Client: The target is an N-acetyltransferase domain-containing protein from Microbacteriaceae: MLSAAGDLPSGTSDWYRSAKPPHLDLVAWNDGAIEGVVTGTFGFDYRDNPSFDSLELPTGPHAFLTRIYVTPTARRRGVGLDLLEAFADEALARRCAYVAGVVDQSSRHEEREKFFTNTGFVISDDHMIGARATEIIERITQLRR

My starting antibody Fv, with heavy (HC) and light (LC) chains each numbered sequentially, is: VH: QVQLTESGPGLVAPSQSLSITCTVSGFDDSSKRVHWVRQPPGKGLEWLVVIWKDGSTYYNSALKSRLSISKDNSKSQVFLKMNSLQTDDTAMYYCAREGEDLYWGQGTTLTVSS VL: DIELTQSPATLSVTPGDSVSLSCRASQSVQFFVHWYQQKSHESPRLLIKYLYFRASGIPSRFSGSGSGTDFTLSINSVETEDFGMYFCQQIRRRSYTFGGGTKLEIK

A model of the two together, with the target as the first chain:
Amino acid sequence: MLSAAGDLPSGTSDWYRSAKPPHLDLVAWNDGAIEGVVTGTFGFDYRDNPSFDSLELPTGPHAFLTRIYVTPTARRRGVGLDLLEAFADEALARRCAYVAGVVDQSSRHEEREKFFTNTGFVISDDHMIGARATEIIERITQLRR
Amino acid sequence: QVQLTESGPGLVAPSQSLSITCTVSGFDDSSKRVHWVRQPPGKGLEWLVVIWKDGSTYYNSALKSRLSISKDNSKSQVFLKMNSLQTDDTAMYYCAREGEDLYWGQGTTLTVSS
Amino acid sequence: DIELTQSPATLSVTPGDSVSLSCRASQSVQFFVHWYQQKSHESPRLLIKYLYFRASGIPSRFSGSGSGTDFTLSINSVETEDFGMYFCQQIRRRSYTFGGGTKLEIK
Repeated sequence: MLSAAGDLPSGTSDWYRSAKPPHLDLVAWNDGAIEGVVTGTFGFDYRDNPSFDSLELPTGPHAFLTRIYVTPTARRRGVGLDLLEAFADEALARRCAYVAGVVDQSSRHEEREKFFTNTGFVISDDHMIGARATEIIERITQLRR
Repeated sequence: QVQLTESGPGLVAPSQSLSITCTVSGFDDSSKRVHWVRQPPGKGLEWLVVIWKDGSTYYNSALKSRLSISKDNSKSQVFLKMNSLQTDDTAMYYCAREGEDLYWGQGTTLTVSS
Repeated sequence: DIELTQSPATLSVTPGDSVSLSCRASQSVQFFVHWYQQKSHESPRLLIKYLYFRASGIPSRFSGSGSGTDFTLSINSVETEDFGMYFCQQIRRRSYTFGGGTKLEIK
């Protein structure tokens, strides 16, 4: 488990490190070095949560994307897309057709919002995000062509 | 930037009714939720009510029978009414609007006293 | 409905200390918790939204952590401007309950 603050490079120190089970951490590495992480949970239904009312969530269960982080030196090499695709694949394997999440509004939030909109997410006025797992995978496939 | 201003009567006698107006300045507010929250002197925050973009309302269950909320989108105003005031309704009353962050007004004091 | 219990009620510290403020929910709110600061004679100010994300303009010495029912606001190296009241709020349910607050005061 990661701590919520202080462990990570600047720009990610505000991200939290653990949620209620069930939890998944996926790590991307190259040549023995960690280049990124994606974390999230599966199996909850967020339709009764008012933060998601404007997204019109489908019937659960939902995957929830807690965090996606790529080290500064690994950015722009598709590591973020690899992590998100793996998370979406895991969501489908766990019968979660829809991925929900929240966008961190701290520094560099415009880049994070663009990353999510490019990969098929909609962003609500409450800064919640959502997308179908199959659409995420399709959009990533398109971005790699 | 969004700003909120509460206006109300200040002093009201017991058993009377309260009417407070929240005026929201800035971009069109009809798409955002607005809350009312009160704080008795020296005490914590008590959530009262929210009104949503579509007009849906949700009330603090302990106070629901005495509260109503409405809005006038053309004036960017949200109205709180509370009936049957008692001295323990004396508090600072705030409106708060959801946006990029949560924005609070400066509050308006209500004193319920003979 | 969901009750939030904050502890301690009062926390007396010296500037430069690091502190943790606790908020406990009567049932799971997952990560749908906000934290607020309120200085004397001021409106509340949003510090942390959705448990982890600092609101605009909030210094990095403030951070949130926790899970499900147990939540913590941490202040690393308290500054004199940090003294005041701190409230948690659940936003998981439409009742939007606040905790009772923790007063952070100078020792």

Consultant: All structures and binding effects here are computed and await experimental confirmation.

Client: Is it a worse binder after HC R33Y + LC Y50W + LC F53R + LC R54I?

Consultant: Yes, it is predicted to bind worse. Originally, HC R33 salt-bridges target D126, LC Y50 and F53 rest against target V102, and LC R54 has no stable contact. The variant has no reliable pose, but removing a charge pair and putting arginine beside a nonpolar valine could both hurt.

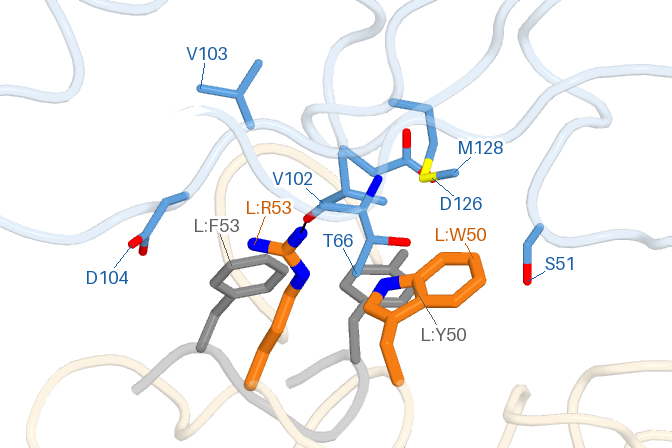
LC Y50W and LC F53R near target V102, D104 and M128, with old side chains gray, new ones orange and target residues blue. The close-ups each come from a single predicted structure, whose polar contacts are dashed; the description keeps to bonds found in a majority of the models.

Client: Weaker or stronger with HC K32R + HC G99D + LC R92N?

Consultant: Weaker, by prediction, so the start remains the incumbent. There, HC K32 pairs with target D125, which HC G99 grazes, and LC R92 pairs with target D48. The new contacts are uncertain, though an added aspartate might repel target D125.

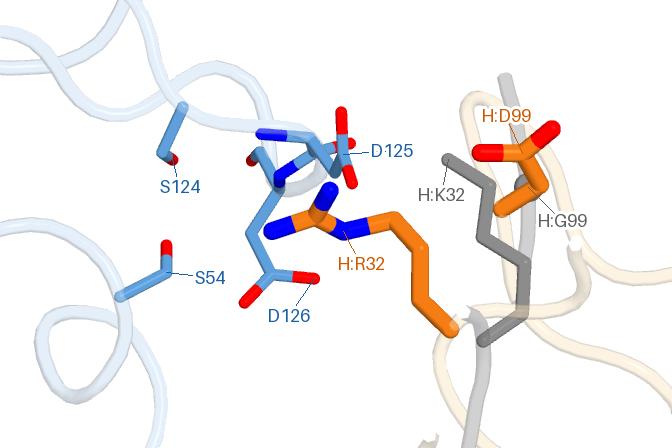
HC K32R and HC G99D, overlaid on the earlier pose near target D125 and D126.

Client: Does binding rise after HC S31N + HC K32Y + LC R54S + LC I91W?

Consultant: No, predicted binding falls. Tyrosine cannot keep the HC K32 salt bridge, and tryptophan may crowd target N49 and S51, which LC I91 only brushes. Without a dependable pose, both explanations are guesses.

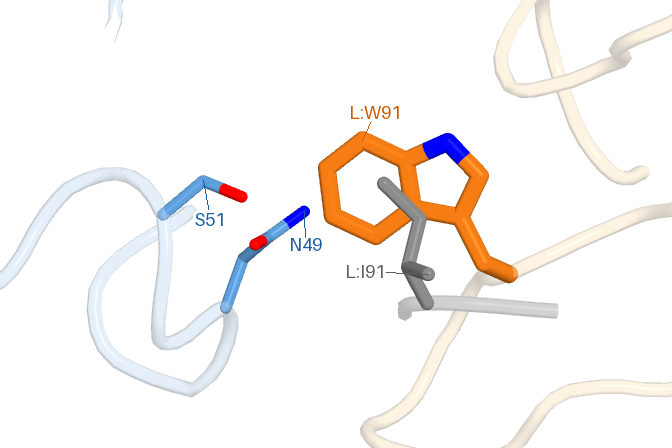
LC I91W beside target N49 and S51.

Client: I'm considering ordering HC G99N + HC E100Y + LC I91S + LC R92N. Better or worse?

Consultant: Far better in the prediction, and it becomes the incumbent. In CDR-H3, HC Y100 packs against target Q105 and H127, which the glutamate hardly reached. LC N92 trades the salt bridge to target D48 for a hydrogen bond to target N49, while HC N99 and LC S91 make only glancing contact.

The pose also shifts. HC K32 moves from target D125 to D53 and D126, HC R33 loses its bridge to target D126, and HC E98 no longer sits near that like charge. Swapping an acid for a ring plausibly suits this acidic surface, but the four changes share the credit.

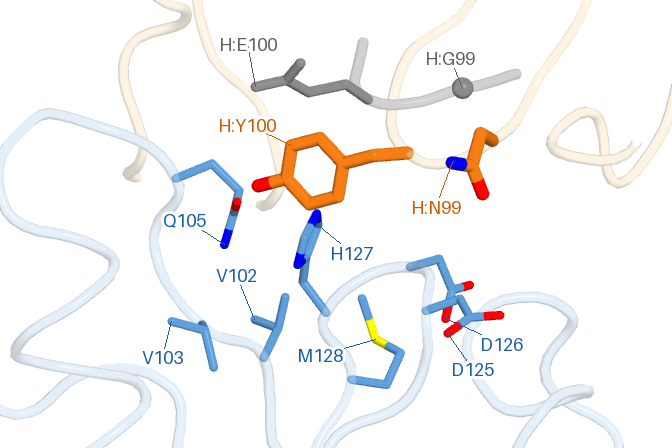
HC E100Y and HC G99N near target Q105, D126 and H127, with the old binder overlaid on the new pose.

Client: What's the verdict on LC Y52F + LC R94Y + LC Y96L?

Consultant: Unfavourable, with much weaker predicted binding. LC F52 still meets target T66, and LC Y94 keeps target P50 while hydrogen-bonding to target D53. However, LC L96 scarcely reaches that proline, and HC W52 loses it. Aromatic rings pack well on proline, so uncovering it may be the cost.

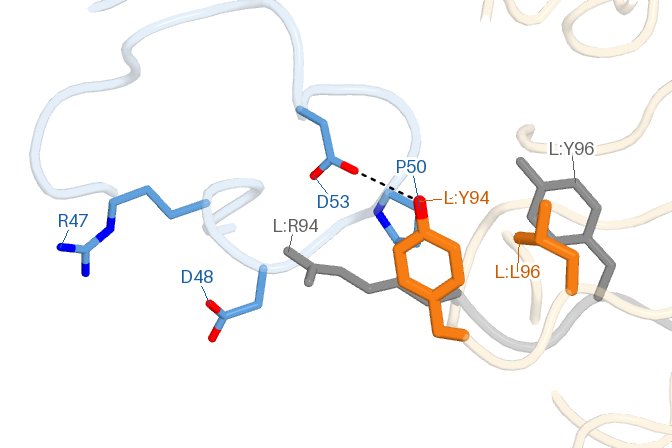
LC R94Y and LC Y96L near target P50 and D53.

Client: Tell me if HC S31V + LC V29I compromises binding.

Consultant: Yes, modelled binding is compromised. Neither position steadily touches the target before or after, so the contacts don't explain this step.

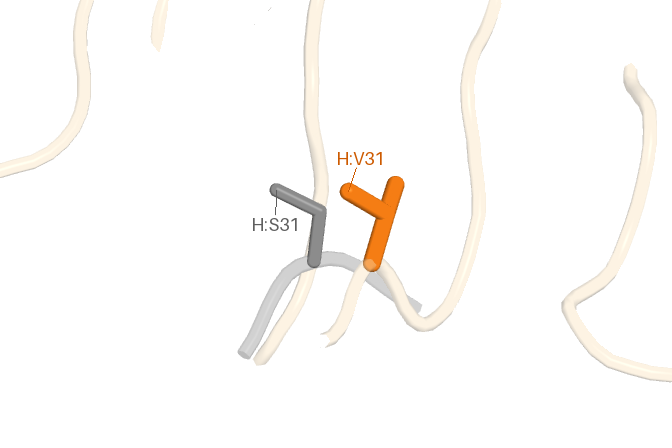
HC S31V, with no target residue close enough to draw.

Client: Is HC N99K + HC Y100F + LC R54A + LC R93G worse than the incumbent?

Consultant: Yes, it is predicted to bind far worse. HC Y100, lying against target Q105 and H127, loses its hydroxyl, while the other three positions had only marginal contacts. With no trustworthy pose, I can't separate that loss from altered charge or a loop loosened by glycine.

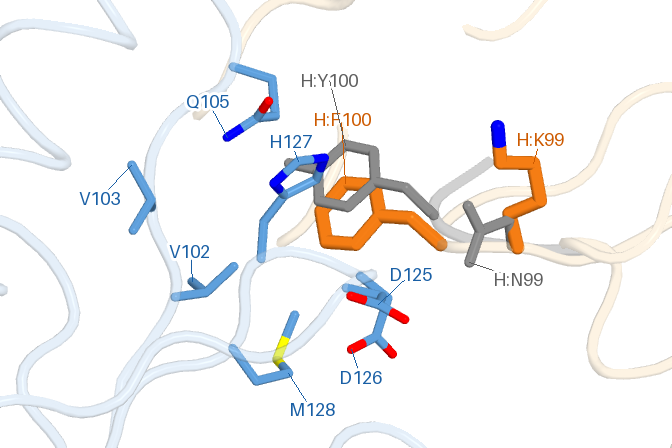
HC Y100F and HC N99K, overlaid on the earlier pose near target Q105, D126 and H127.

Client: Weaker or stronger with HC R33L + LC Q30I + LC Y50I + LC N92E?

Consultant: Much weaker, as computed. In the incumbent, these residues hydrogen-bond to the target's P50 backbone, Y46, S51 and N49, respectively. The variant cannot be placed reliably, but its three nonpolar side chains cannot make such bonds, and leucine also forfeits a salt bridge to target D53.

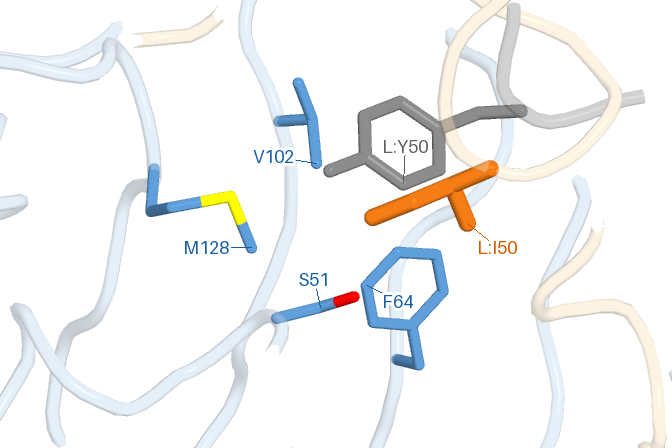
LC Y50I near target S51, V102 and M128.

Client: Does binding rise after LC F53Y + LC R94Y + LC Y96L?

Consultant: No, predicted binding falls sharply. LC Y53 keeps its packing and adds a hydrogen bond to the target T66 backbone. Yet LC L96 again nearly loses target P50, HC R33 loses its bond to that residue, and HC K32 loses both salt bridges. The recurring LC R94Y + LC Y96L pair looks suspect.

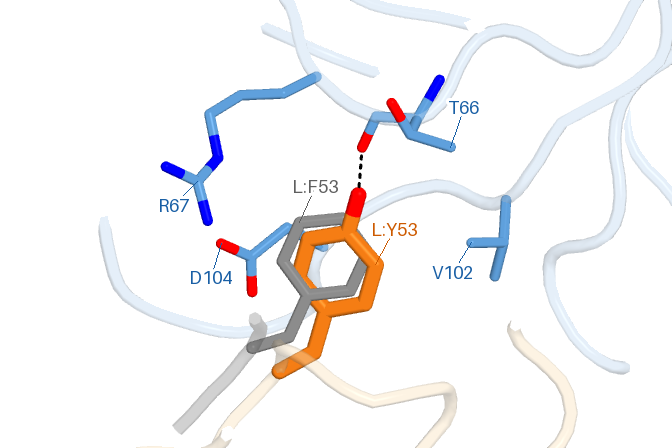
LC F53Y near target T66, V102 and D104.

Client: If I order HC W52L + LC R94Y + LC S95P, should I expect better or worse?

Consultant: Better; predicted binding improves, making this the incumbent. LC Y94 packs against target P50, HC L52 gives up that contact, and HC R33 regains its bridge to target D126. LC P95 has no lasting contact but may stiffen CDR-L3. Since LC R94Y is tolerated here, LC Y96L becomes the likelier culprit earlier, though no step isolates it.

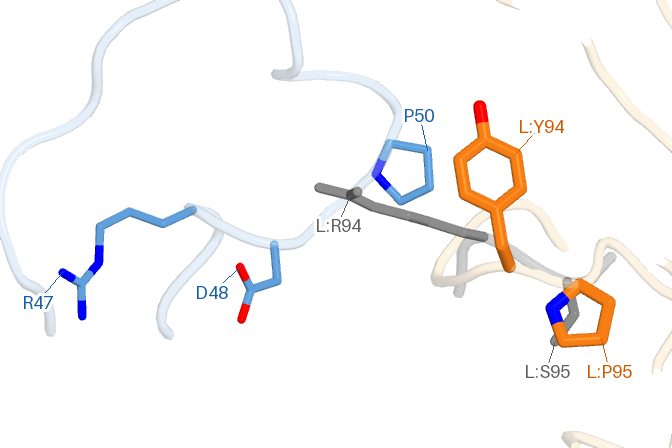
LC R94Y and LC S95P near target R47, D48 and P50.

Client: What's the verdict on HC R33E + LC F32H?

Consultant: Strongly unfavourable for predicted binding, with no credible pose. HC R33 bridges target D53 and D126, both of which glutamate would probably repel. LC F32 nestles among target Y46, N49, S51, F52 and F64, a largely aromatic patch that may suit polar histidine less well.

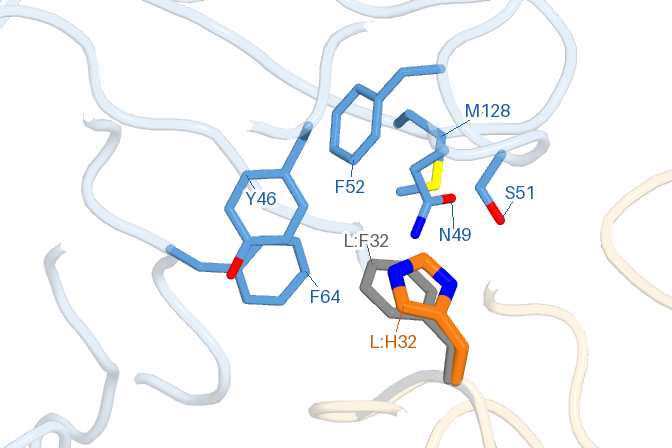
LC F32H, overlaid on the earlier pose among target Y46, F52 and F64.

Client: Tell me if HC N99Y + LC Q30W + LC F32L + LC Y50R compromises binding.

Consultant: Yes, severely, in the prediction. The changes remove the LC Q30 amide that bonds to target Y46, the LC F32 ring, and the LC Y50 ring covering target V102 and M128. The new arrangement is unresolved, but disrupted packing seems a likelier cause than the peripheral HC change.

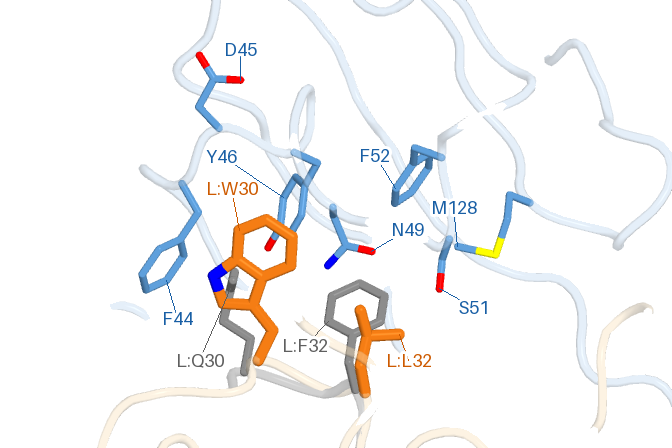
LC Q30W and LC F32L, overlaid on the earlier pose near target F44, Y46 and F52.

Client: Is it a worse binder after HC R33P + LC Y50H + LC Y94F?

Consultant: Yes, far worse by prediction, and its placement is uncertain. Proline cannot supply the salt bridges or hydrogen bond of HC R33, and histidine offers target V102 and M128 less nonpolar surface. LC F94 retains a ring for target P50, so it may matter least.

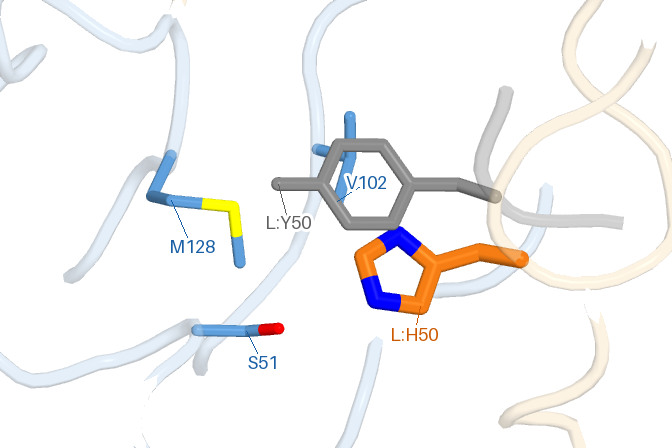
LC Y50H near target S51, V102 and M128.

Client: Weaker or stronger with LC F31G + LC Y50M + LC F53Y + LC Y94I?

Consultant: Weaker, as modelled. LC G31 abandons the packing on target H23, T41, F64 and T66. LC M50 meets target F64 and V102 but loses target M128 and the hydrogen bond to target S51, while LC Q30 leaves target Y46. LC I94 keeps target P50 and LC Y53 bonds to the target T66 backbone, apparently without compensating.

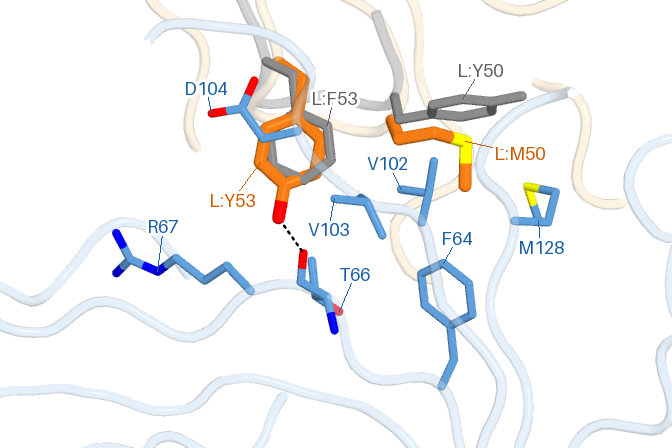
LC F53Y and LC Y50M near target F64, T66 and V102.

Client: Does binding rise after LC F32Y + LC Y50D + LC Y52F?

Consultant: No, computed binding falls steeply, leaving no clear pose. Aspartate would put a charge where LC Y50 covers nonpolar target V102 and M128, and the snug LC F32 site may lack room for a hydroxyl. LC Y52 only skims target R67 in the incumbent.

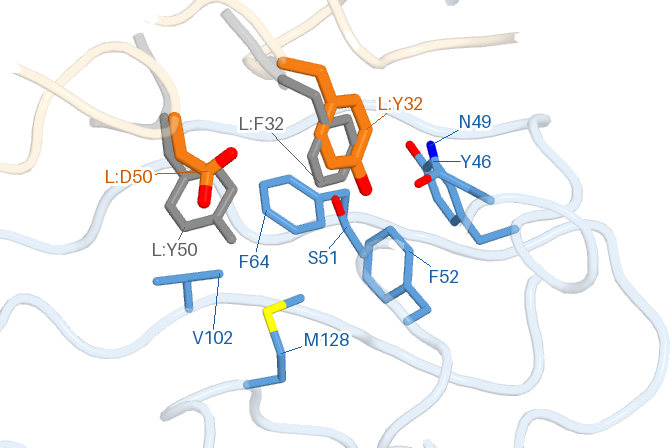
LC F32Y and LC Y50D, overlaid on the earlier pose near target F52, V102 and M128.

Client: I might order HC R33K + HC N99D + LC F32I. Better or worse than the incumbent?

Consultant: Worse; expected binding drops. HC K33 holds the target's P50 backbone and D53 but misses target D126, near which HC D99 adds a negative charge. LC I32 retains only target F52 from the aromatic patch. Preserving charge or hydrophobicity seems insufficient without the matching shape.

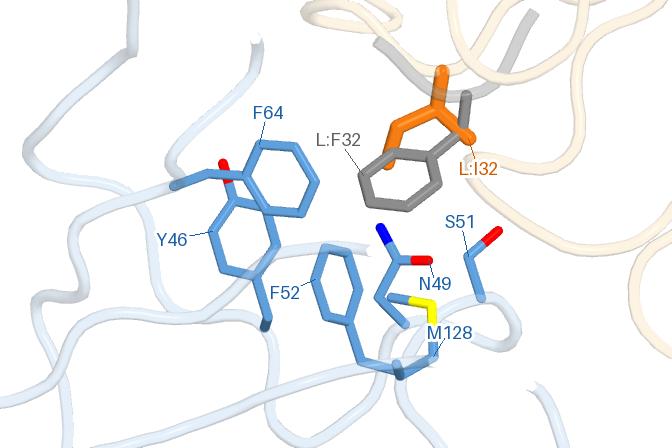
LC F32I among target Y46, F52 and F64.

Client: What's the verdict on LC F31V + LC R93K?

Consultant: Favourable: predicted binding improves, and both changes are kept. LC V31 retains target F64 but sheds target H23, T41 and T66, while LC K93, like the arginine, merely grazes target P50. Elsewhere, HC Y100 gains packing on target D126, and LC Y52 on target T66. The smaller valine may let neighbours settle closer, though neither change is tested alone.

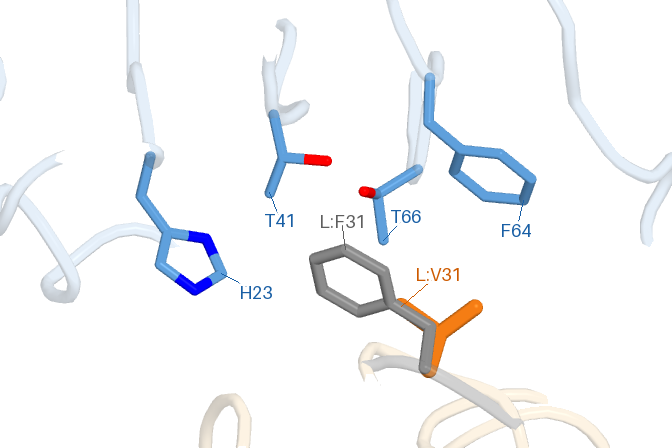
LC F31V near target H23, T41, F64 and T66.

Client: Which design is best overall?

Consultant: That incumbent, predicted to bind far better than the start, with a confidently modelled interface. It carries HC W52L + HC G99N + HC E100Y + LC F31V + LC I91S + LC R92N + LC R93K + LC R94Y + LC S95P.

Its sequence is: VH: QVQLTESGPGLVAPSQSLSITCTVSGFDDSSKRVHWVRQPPGKGLEWLVVILKDGSTYYNSALKSRLSISKDNSKSQVFLKMNSLQTDDTAMYYCARENYDLYWGQGTTLTVSS VL: DIELTQSPATLSVTPGDSVSLSCRASQSVQVFVHWYQQKSHESPRLLIKYLYFRASGIPSRFSGSGSGTDFTLSINSVETEDFGMYFCQQSNKYPYTFGGGTKLEIK

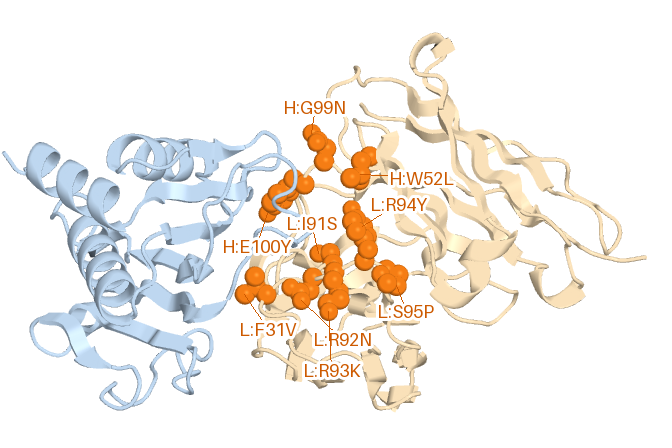
The final complex, with the target pale blue, the binder pale orange and side chains that differ from the start as orange spheres.

Client: What does this target want from a binder?

Consultant: The predictions favour positive side chains facing its acids, with HC K32 at target D126 and HC R33 spanning target D53 and D126. They also favour aromatic packing: HC Y100 against target Q105 and H127, LC F32 among target Y46, F52 and F64, LC Y50 and F53 over target V102, LC Y52 on target T66, and LC Y94 and Y96 around target P50. LC Q30, Y50 and N92 supply hydrogen bonds, and a modest valine suffices at LC position 31.

Because the changes come in groups, these preferences are inferences. They argue against replacing HC R33, LC F32 or LC Y50, even conservatively, shrinking LC Y96, or adding acids near target D125 and D126.